# A minibinder against a fungal glutathione transferase

The target is a glutathione transferase from the fungus Moniliophthora roreri. The binder is a helical miniprotein of 91 residues.

Target sequence: MMNSRLALEATETHRKATAGRIHQLAFTPEQELAAVTGFLASLTHNIIPSSVDPLLSIDPQLVLEFDTRATRVAEAVEEMVHDVWTNNPVVFYSKYHSAGCREIKRQLASFHLQPPPTIIDVDIRGDSKVLTPMLFRLTSLTQLPILLVGGEPVGTLEEIREKVLSGELQQKIQESGAVIGGGKKRGGRKIDM

Starting binder sequence: RRRFRRFRRYRRLLERLGLNEQIEQAKPALAAQADADDADEFYDEEDEEDEAELERLSAGGAEGAEELKQLRLRVLRRFRRKLRRFYRRHR

Here is the predicted structure of the unmutated complex.
């Protein structure tokens, strides 16, 4: 999760030291994707407010666990990005009502990944109308599903299928730090990570 | 009971701050907390202070838009932490 001590320390120092300076943390696209993904993955009830314009970079204050007006914010954002992809090496932004998405979910399940894939069913969420175009802007894809491996989009649904067949997806997953077979039981024991 | 009154007060605070979307998404957790032995965990001293601040900003007129935004964000972050703690305890 987020480093709350660093966030608290940054908040206090920022308030005292930076009066009059513009406090405009802005995400790079890579930081924004990580922040949004981490926000959504950390709690199923986290929702992007309906007032957000998905065509514009999101206000970092809406999705970060710490005050963005603090000092050391850049360090905290870098730690957050690292932590998000470490904790969620495989993220599947899915459509619950899609046979193609269910196929990919079954394929991901067959890999017995550790950590397990983070599944976010975008179409059934209350924020789908904001989240969907936001994800398209951030990944340069134009349709769901969106599969992220190590924070990188894999491609279209057909490209995902091709990479499963060729073994390329499995290689990318291993490179992201996820362990294929790491969640599989053997004789009633968990497989060592 | 007193626990139910505090939870309703907390829900009203969230509603006044414009966090209705977040309430809708968290309804099952809020209902479960109202029934739990840990009734005071959601509406705490910090929320009381923030409610008082909201009353003050409302009485002071329209000049406090940024202060209201920061208050909303502070309450929202605290609400999220409480939800995470709740789900960790009730896995």
């Amino acid at each position: 999760m987020m480093n709350s001590r660093l966030a608290l320390e940054a908040t206090e120092t920022h308030r005292k030291a930076t009066a009059g300076r513009i406090h405009q943390l802005a995400f790079t696209p890579e930081q924004e994707l990580a922040a949004v993904t981490g926000f959504l993955a950390s709690l199923t009830h986290n929702i992007i407010p309906s007032s957000v314009d998905p065509l514009l970079s999101i206000d970092p204050q809406l999705v970060l666990e710490f005050d963005t007006r603090a000092t050391r914010v850049a360090e905290a954002v870098e730690e957050m990005v690292h932590d998000v992809w470490t904790n969620n090496p495989v993220v599947f932004y899915s459509k619950y009502h899609s046979a193609g998405c269910r196929e990919i979910k079954r394929q991901l399940a067959s890999f017995h990944l550790q950590p397990p894939p983070t599944i976010i069913d975008v179409d059934i969420r209350g924020d789908s109308k904001v989240l969907t175009p936001m994800l398209f802007r951030l990944t340069s894809l134009t349709q769901l599903p969106i599969l992220l491996v190590g924070g990188e989009p894999v491609g279209t649904l057909e490209e995902i299928r091709e990479k499963v067949l060729s073994g390329e997806l499995q290689q990318k997953i291993q490179e992201s730090g996820a362990v294929i077979g790491g969640g599989k039981k053997r004789g009633g024991r968990k497989i060592d990570m | 009971r007193r626990r139910f009154r505090r939870f309703r007060r907390y829900r009203r605070l969230l509603e006044r701050l414009g966090l209705n979307e977040q309430i809708e998404q968290a309804k099952p957790a809020l209902a479960a907390q109202a029934d739990a032995d840990d009734a005071d965990e959601f509406y705490d001293e910090e929320d009381e202070e923030d409610e008082a601040e909201l009353e003050r900003l409302s009485a002071g007129g329209a000049e406090g838009a940024e202060e209201l935004k920061q208050l909303r964000l502070r309450v929202l972050r605290r609400f999220r932490r409480k939800l995470r703690r709740f789900y960790r305890r009730h896995r």

The site spans two stretches of the target, F39 to S51 and D59 to R69, mostly in loops. It offers hydrophobic side chains (F39, L43, I47, L62), acidic ones (D59, E65, D67), a histidine (H45) and exposed backbone. The binder meets it with helices 2 and 4.

Every structure and every change in binding here comes from computation, not measurement. Each trial edits the running best, initially the starting design. Below, residues belong to the binder unless identified as the target's.

## Trial 1: Q22L, Q25A, E53K

In helix 2, Q22 grazes target I47 and P49, while Q25 rests against target H45 and I47 and hydrogen-bonds to that histidine through its own backbone. E53, in helix 3, has no lasting target contact.

This variant shows a predicted loss in affinity and is dropped. No reliable bound arrangement emerges, and the effects of the three replacements cannot be separated.

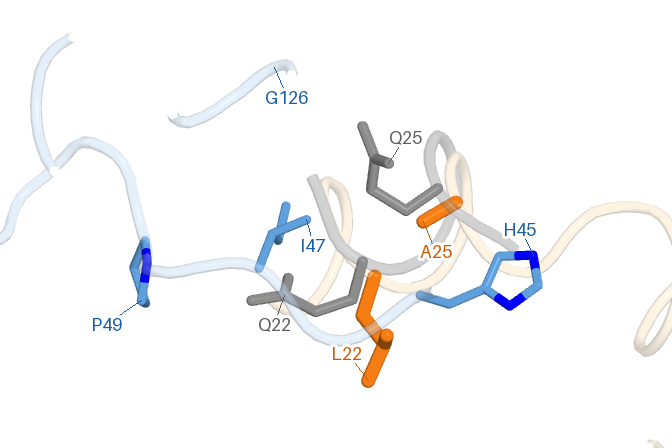
Q25A and Q22L near target H45, I47 and P49, with old side chains gray, new ones orange and target residues blue. These views use one predicted model apiece and draw its polar contacts as dashes; the discussion ignores those that don't recur across predictions.

## Trial 2: A26E, K69Y, R84I

A26, in helix 2, makes no regular target contact. In helix 4, K69 forms a salt bridge with target D59, and R84 pairs with target E65 while touching target L43.

Once these replacements are introduced, the predicted interaction stays about as strong, and the starting design is retained. The binder shifts: E26 hydrogen-bonds to target H45, Y69 bonds to target D59 and reaches target T11 and H14, and I84 meets target S42 and L43. These gains may offset the lost salt bridges and hydrogen bonds lost elsewhere.

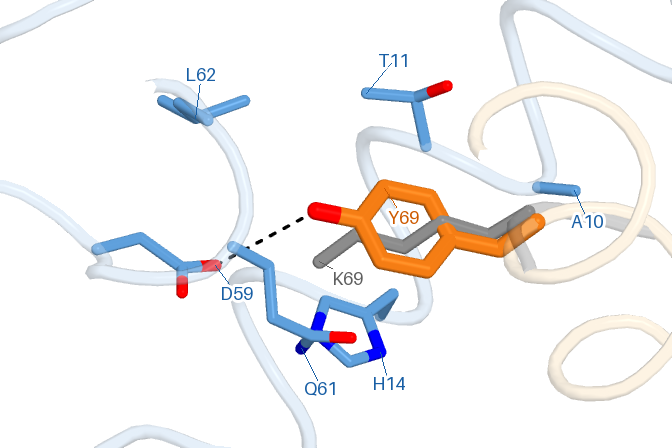
K69Y near target T11, H14 and D59, with the old binder overlaid on the new pose.

## Trial 3: Q22L, R77Y, R80W

Q22 lies at the edge of target I47 and P49. In helix 4, R77 hydrogen-bonds to the backbone of target Q61 and L64, and R80 to that of target L62 while touching target F39.

Due to these replacements, the modelled interaction is undermined, and they are discarded. The binder's placement becomes uncertain. Aromatic rings may be poor substitutes for flexible arginines that reach backbone carbonyls, although Q22L could also be responsible.

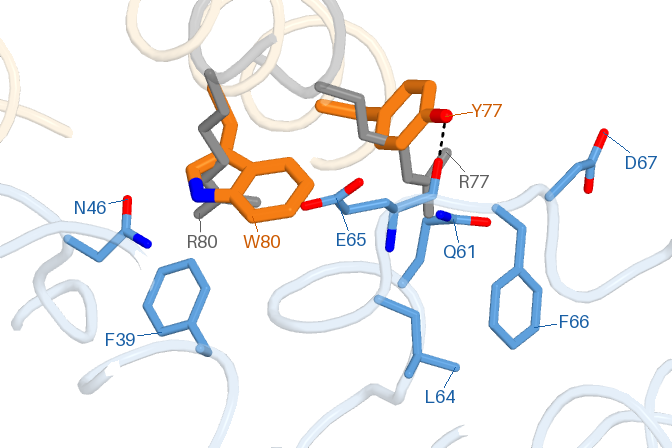
R77Y and R80W near target F39, Q61, L64 and E65.

## Trial 4: Q25R, R77Y, R84M

Q25 touches target H45 and I47, R77 bonds to the target backbone, and R84 contacts target L43 and E65.

Judged against the running best, this combination confers diminished predicted binding and is set aside. There is no dependable complex to inspect. Losing the polar contacts of both arginines is a plausible cause, but no replacement is isolated.

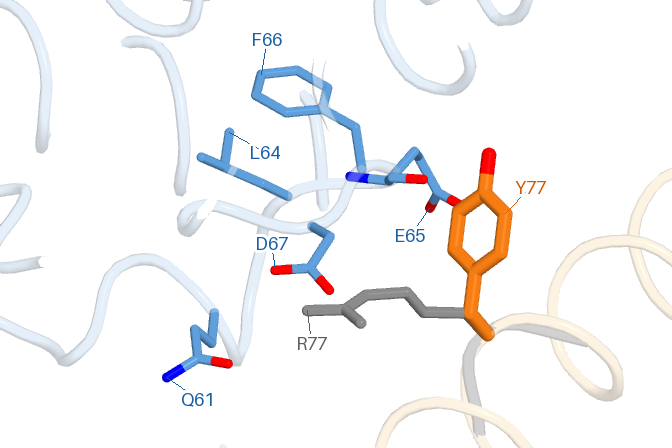
R77Y near target Q61, L64 and E65, with the variant overlaid on the earlier pose.

## Trial 5: L68I

L68 sits in helix 4 without a persistent target contact.

Variant L68I shows essentially no change in predicted affinity and is not kept. Isoleucine does not engage the target either, which probably explains the tolerance. Elsewhere, R77 trades its backbone bond with target L64 for contact with target E65.

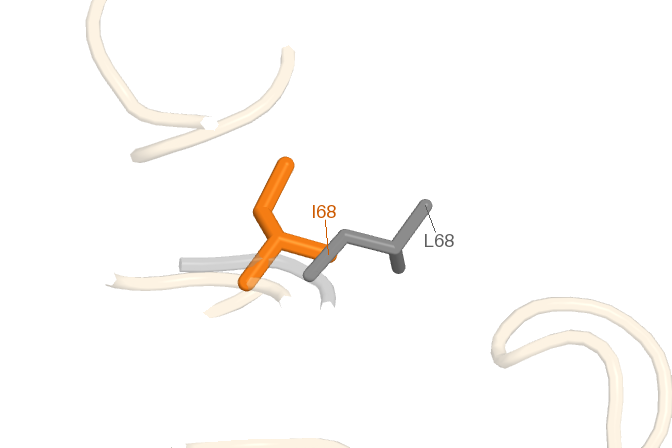
L68I, with no target residue close enough to draw.

## Trial 6: E21I

E21, in helix 2, lies against target S50 and hydrogen-bonds to both its side chain and its backbone.

Once E21I is introduced, the predicted interaction weakens, so E21 stays. The variant finds no well-defined position on the target. Isoleucine's side chain cannot accept hydrogen bonds, suggesting that glutamate helps anchor this helix.

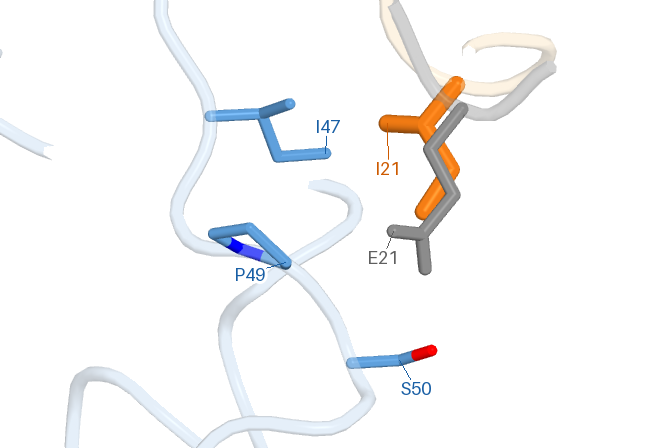
E21I near target I47, P49 and S50, with the variant overlaid on the earlier pose.

## Trial 7: L73Y

L73, in helix 4, rests against target Q61.

Due to L73Y, the modelled interaction is reinforced, and this variant becomes the running best. Tyrosine touches target D59, Q61 and L62 and hydrogen-bonds to the aspartate. A broad ring tipped with a hydroxyl appears to suit this partly hydrophobic, partly polar patch.

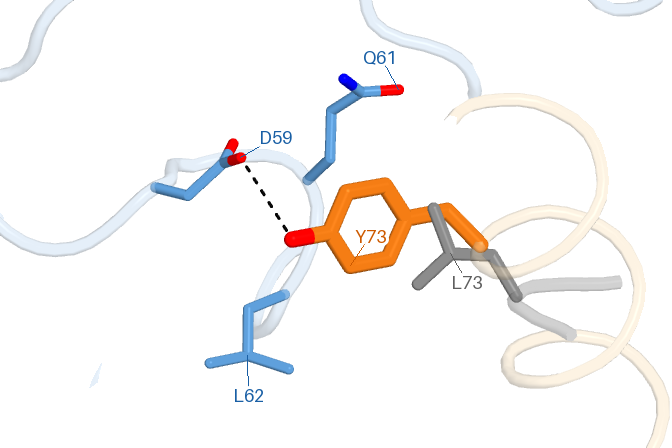
L73Y beside target D59, Q61 and L62.

## Trial 8: Q22L

In the running best, Q22 only brushes target P49.

Against that design, Q22L confers greatly diminished predicted binding and is rejected. No trustworthy placement remains. The faint original contact does not explain so large an effect.

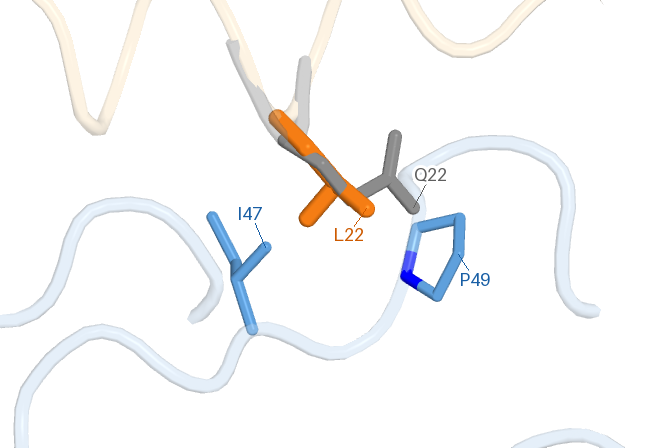
Q22L near target I47 and P49, with the variant overlaid on the earlier pose.

## Trial 9: F4L, L19P, Q25S

F4, in helix 1, and L19, in the following loop, have no regular target contacts. Q25 now leans on target I47.

This variant shows a predicted gain in affinity, and all three replacements carry forward. S25 hydrogen-bonds to the backbone of target H45. A26 now touches that histidine and R80 reaches target L43, while Y73 loses its packing against target D59. The small serine may let helix 2 settle closer, and proline may stiffen the loop, but neither is tested alone.

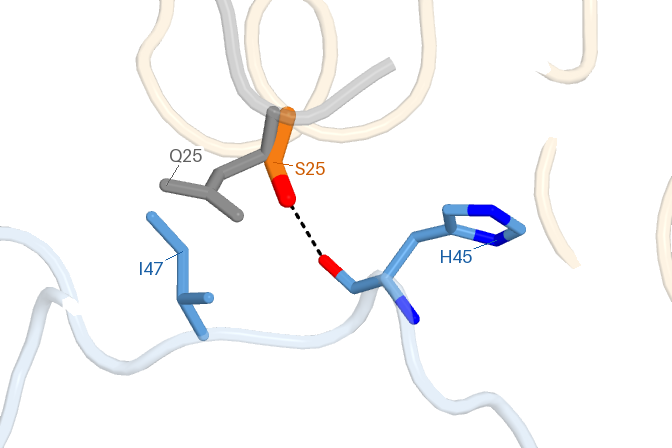
Q25S beside target H45 and I47.

## Trial 10: Y10F, Q22L, G64A

Q22 now hydrogen-bonds to the backbone of target I47. Neither Y10, in helix 1, nor G64, in helix 4, engages the target.

With these replacements introduced, the computed interaction weakens, and none is kept. F10 and A64 remain outside the interface, while L22 touches target H45 without the backbone bond. That missing bond is a likely cause.

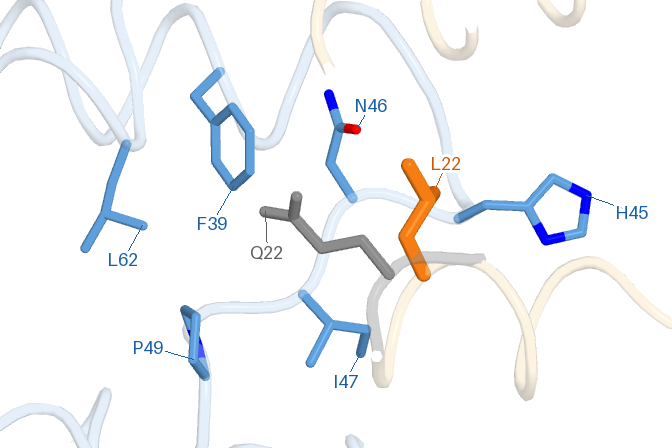
Q22L near target H45, I47 and P49.

## Trial 11: Q22L

Here only Q22, with its bond to the backbone of target I47, is replaced.

Due to Q22L alone, the predicted interaction is undermined, so glutamine stays. Leucine again meets target H45, while E21 loses packing against target P49 and S50, and A26 against target H45. Hydrophobic contact apparently cannot substitute for the amide, and this replacement could account for the previous trial's loss.

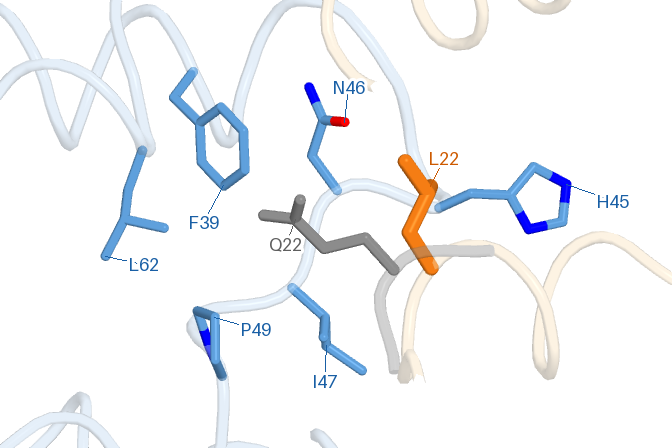
Q22L among target H45, N46, I47 and L62.

## Trial 12: S25L, A26K, K69R

S25 bonds to the backbone of target H45, and A26 sits against the same residue. K69 now only skims target D59 and Q61.

Judged against the running best, these replacements confer much poorer predicted binding and are discarded. The bound arrangement is unresolved. Leucine removes serine's hydroxyl, and the larger side chains may crowd target H45, though their separate effects are unknown.

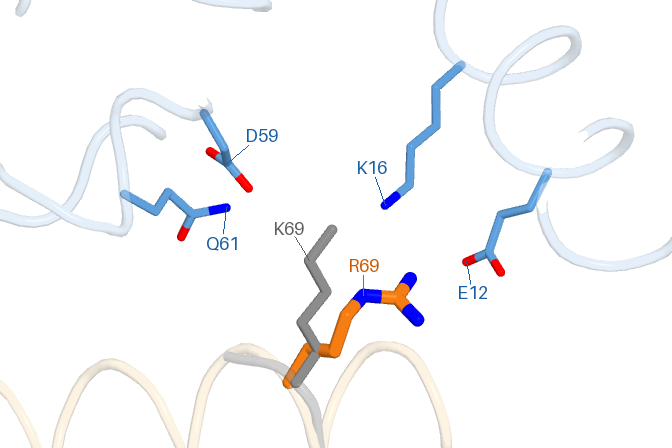
K69R near target E12, K16, D59 and Q61, with the variant overlaid on the earlier pose.

## Trial 13: A26L, G60M, L68I

A26 touches target H45. G60, in helix 3, and L68 lack lasting target contacts.

The variant gains predicted affinity and becomes the running best. L26 lies against target H45, while M60 and I68 stay outside the interface. Q22 adds a bond to the backbone of target L62 and R80 one to target N46, while Q70 and Y73 lose hydrogen bonds. Leucine may cover the histidine better, or methionine may stabilize the helix relative to glycine, so the credit belongs to the set.

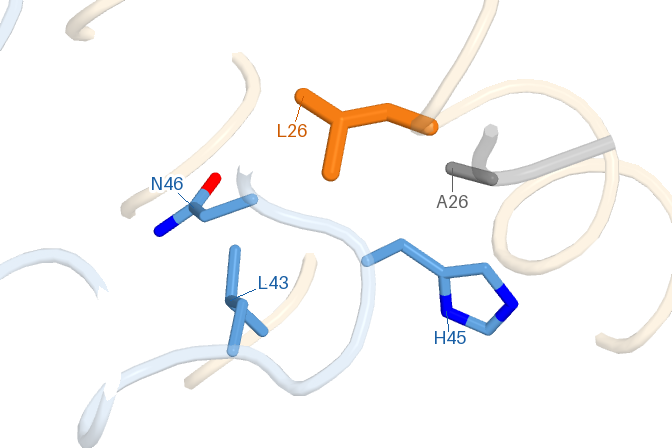
A26L beside target L43, H45 and N46.

## Trial 14: Q22L

Q22 now bonds to the backbone of target I47 and L62 and rests on target P49.

Once Q22L is introduced, the predicted interaction weakens sharply, and the running best stands. Leucine keeps only the contact with target P49. Glutamine seems valuable here because it bridges both stretches of the site. R74 also approaches target R69 in the variant, possibly adding repulsion.

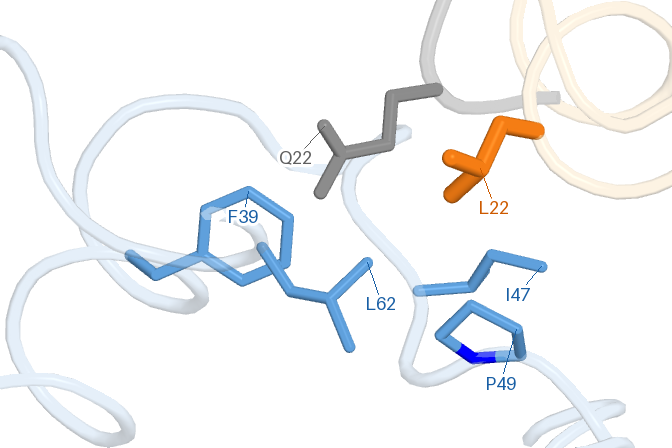
Q22L near target F39, I47, P49 and L62.

## Trial 15: N20K

N20 lies in the loop before helix 2, with no persistent target contact.

Due to N20K, the modelled interaction is severely undermined, so asparagine stays. Lysine does not engage the target either, but Q22 loses its bond to the backbone of target L62. Asparagine often caps the start of a helix, so it may help position helix 2.

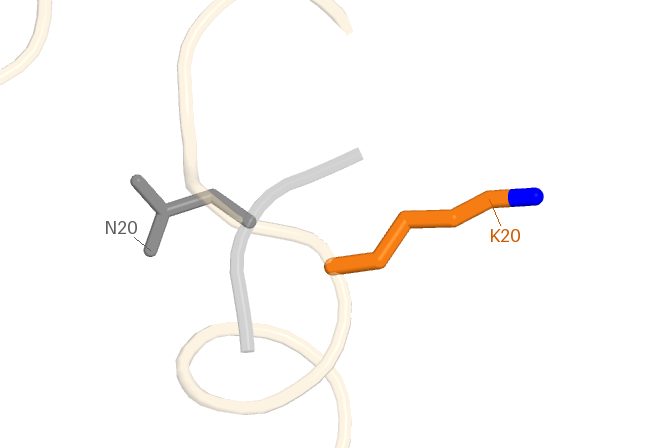
N20K, with the old binder overlaid on the new pose and no target residue close enough to draw.

## Trial 16: Y10F

Y10, in helix 1, has no regular contact with the target.

Judged against the running best, Y10F confers improved predicted binding and is kept. Phenylalanine also stays outside the interface, so contacts do not explain the gain. Its presence in trial 10 shows that a losing combination can contain a replacement that helps in another setting.

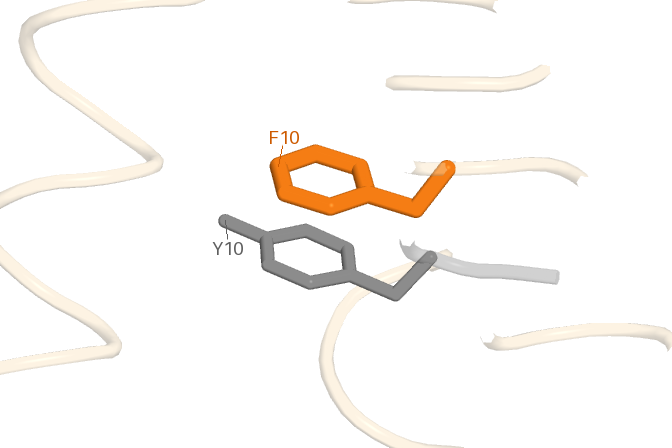
Y10F, with no target residue near enough to show.

## The final design

The overall best carries F4L, Y10F, L19P, Q25S, A26L, G60M, L68I and L73Y. Its predicted binding is far better than the starting design's, and its interface is modelled with confidence.

Final binder sequence: RRRLRRFRRFRRLLERLGPNEQIESLKPALAAQADADDADEFYDEEDEEDEAELERLSAMGAEGAEEIKQLRYRVLRRFRRKLRRFYRRHR

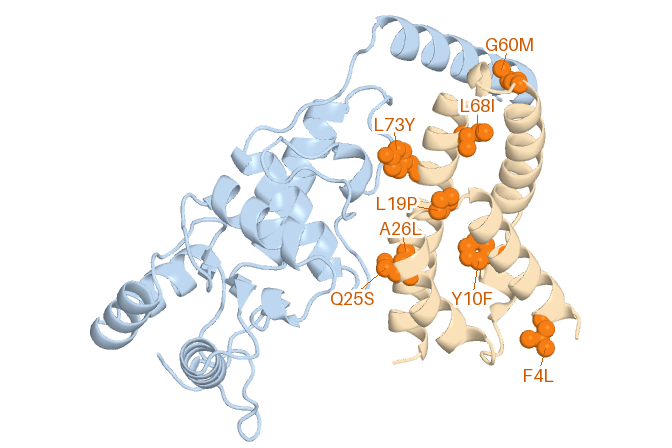
The final complex, with the target pale blue, the binder pale orange and side chains that differ from the start as orange spheres.

## What this target wants from a binder

On helix 2, the predictions favor polar side chains that bond to exposed backbone: glutamate at 21 for target S50, glutamine at 22 for target I47 and L62, and serine at 25 for target H45. Leucine at 26 and alanine at 29 cover that histidine. Support for S25 and L26 comes only from combined replacements.

On helix 4, they favor tyrosine at 73 against target Q61 and L62. Arginines at 77, 80 and 84 lie around target E65, with the last two forming salt bridges, while L83 and Y87 cover target L43. These arginines are never tested singly, and one combination tolerates isoleucine at 84.

Outside the interface, the predictions favor phenylalanine at 10 and asparagine over lysine at 20. They argue against hydrophobic replacements at 21 and 22 and, less certainly, against bulky residues at 25 and aromatic rings at 77 and 80.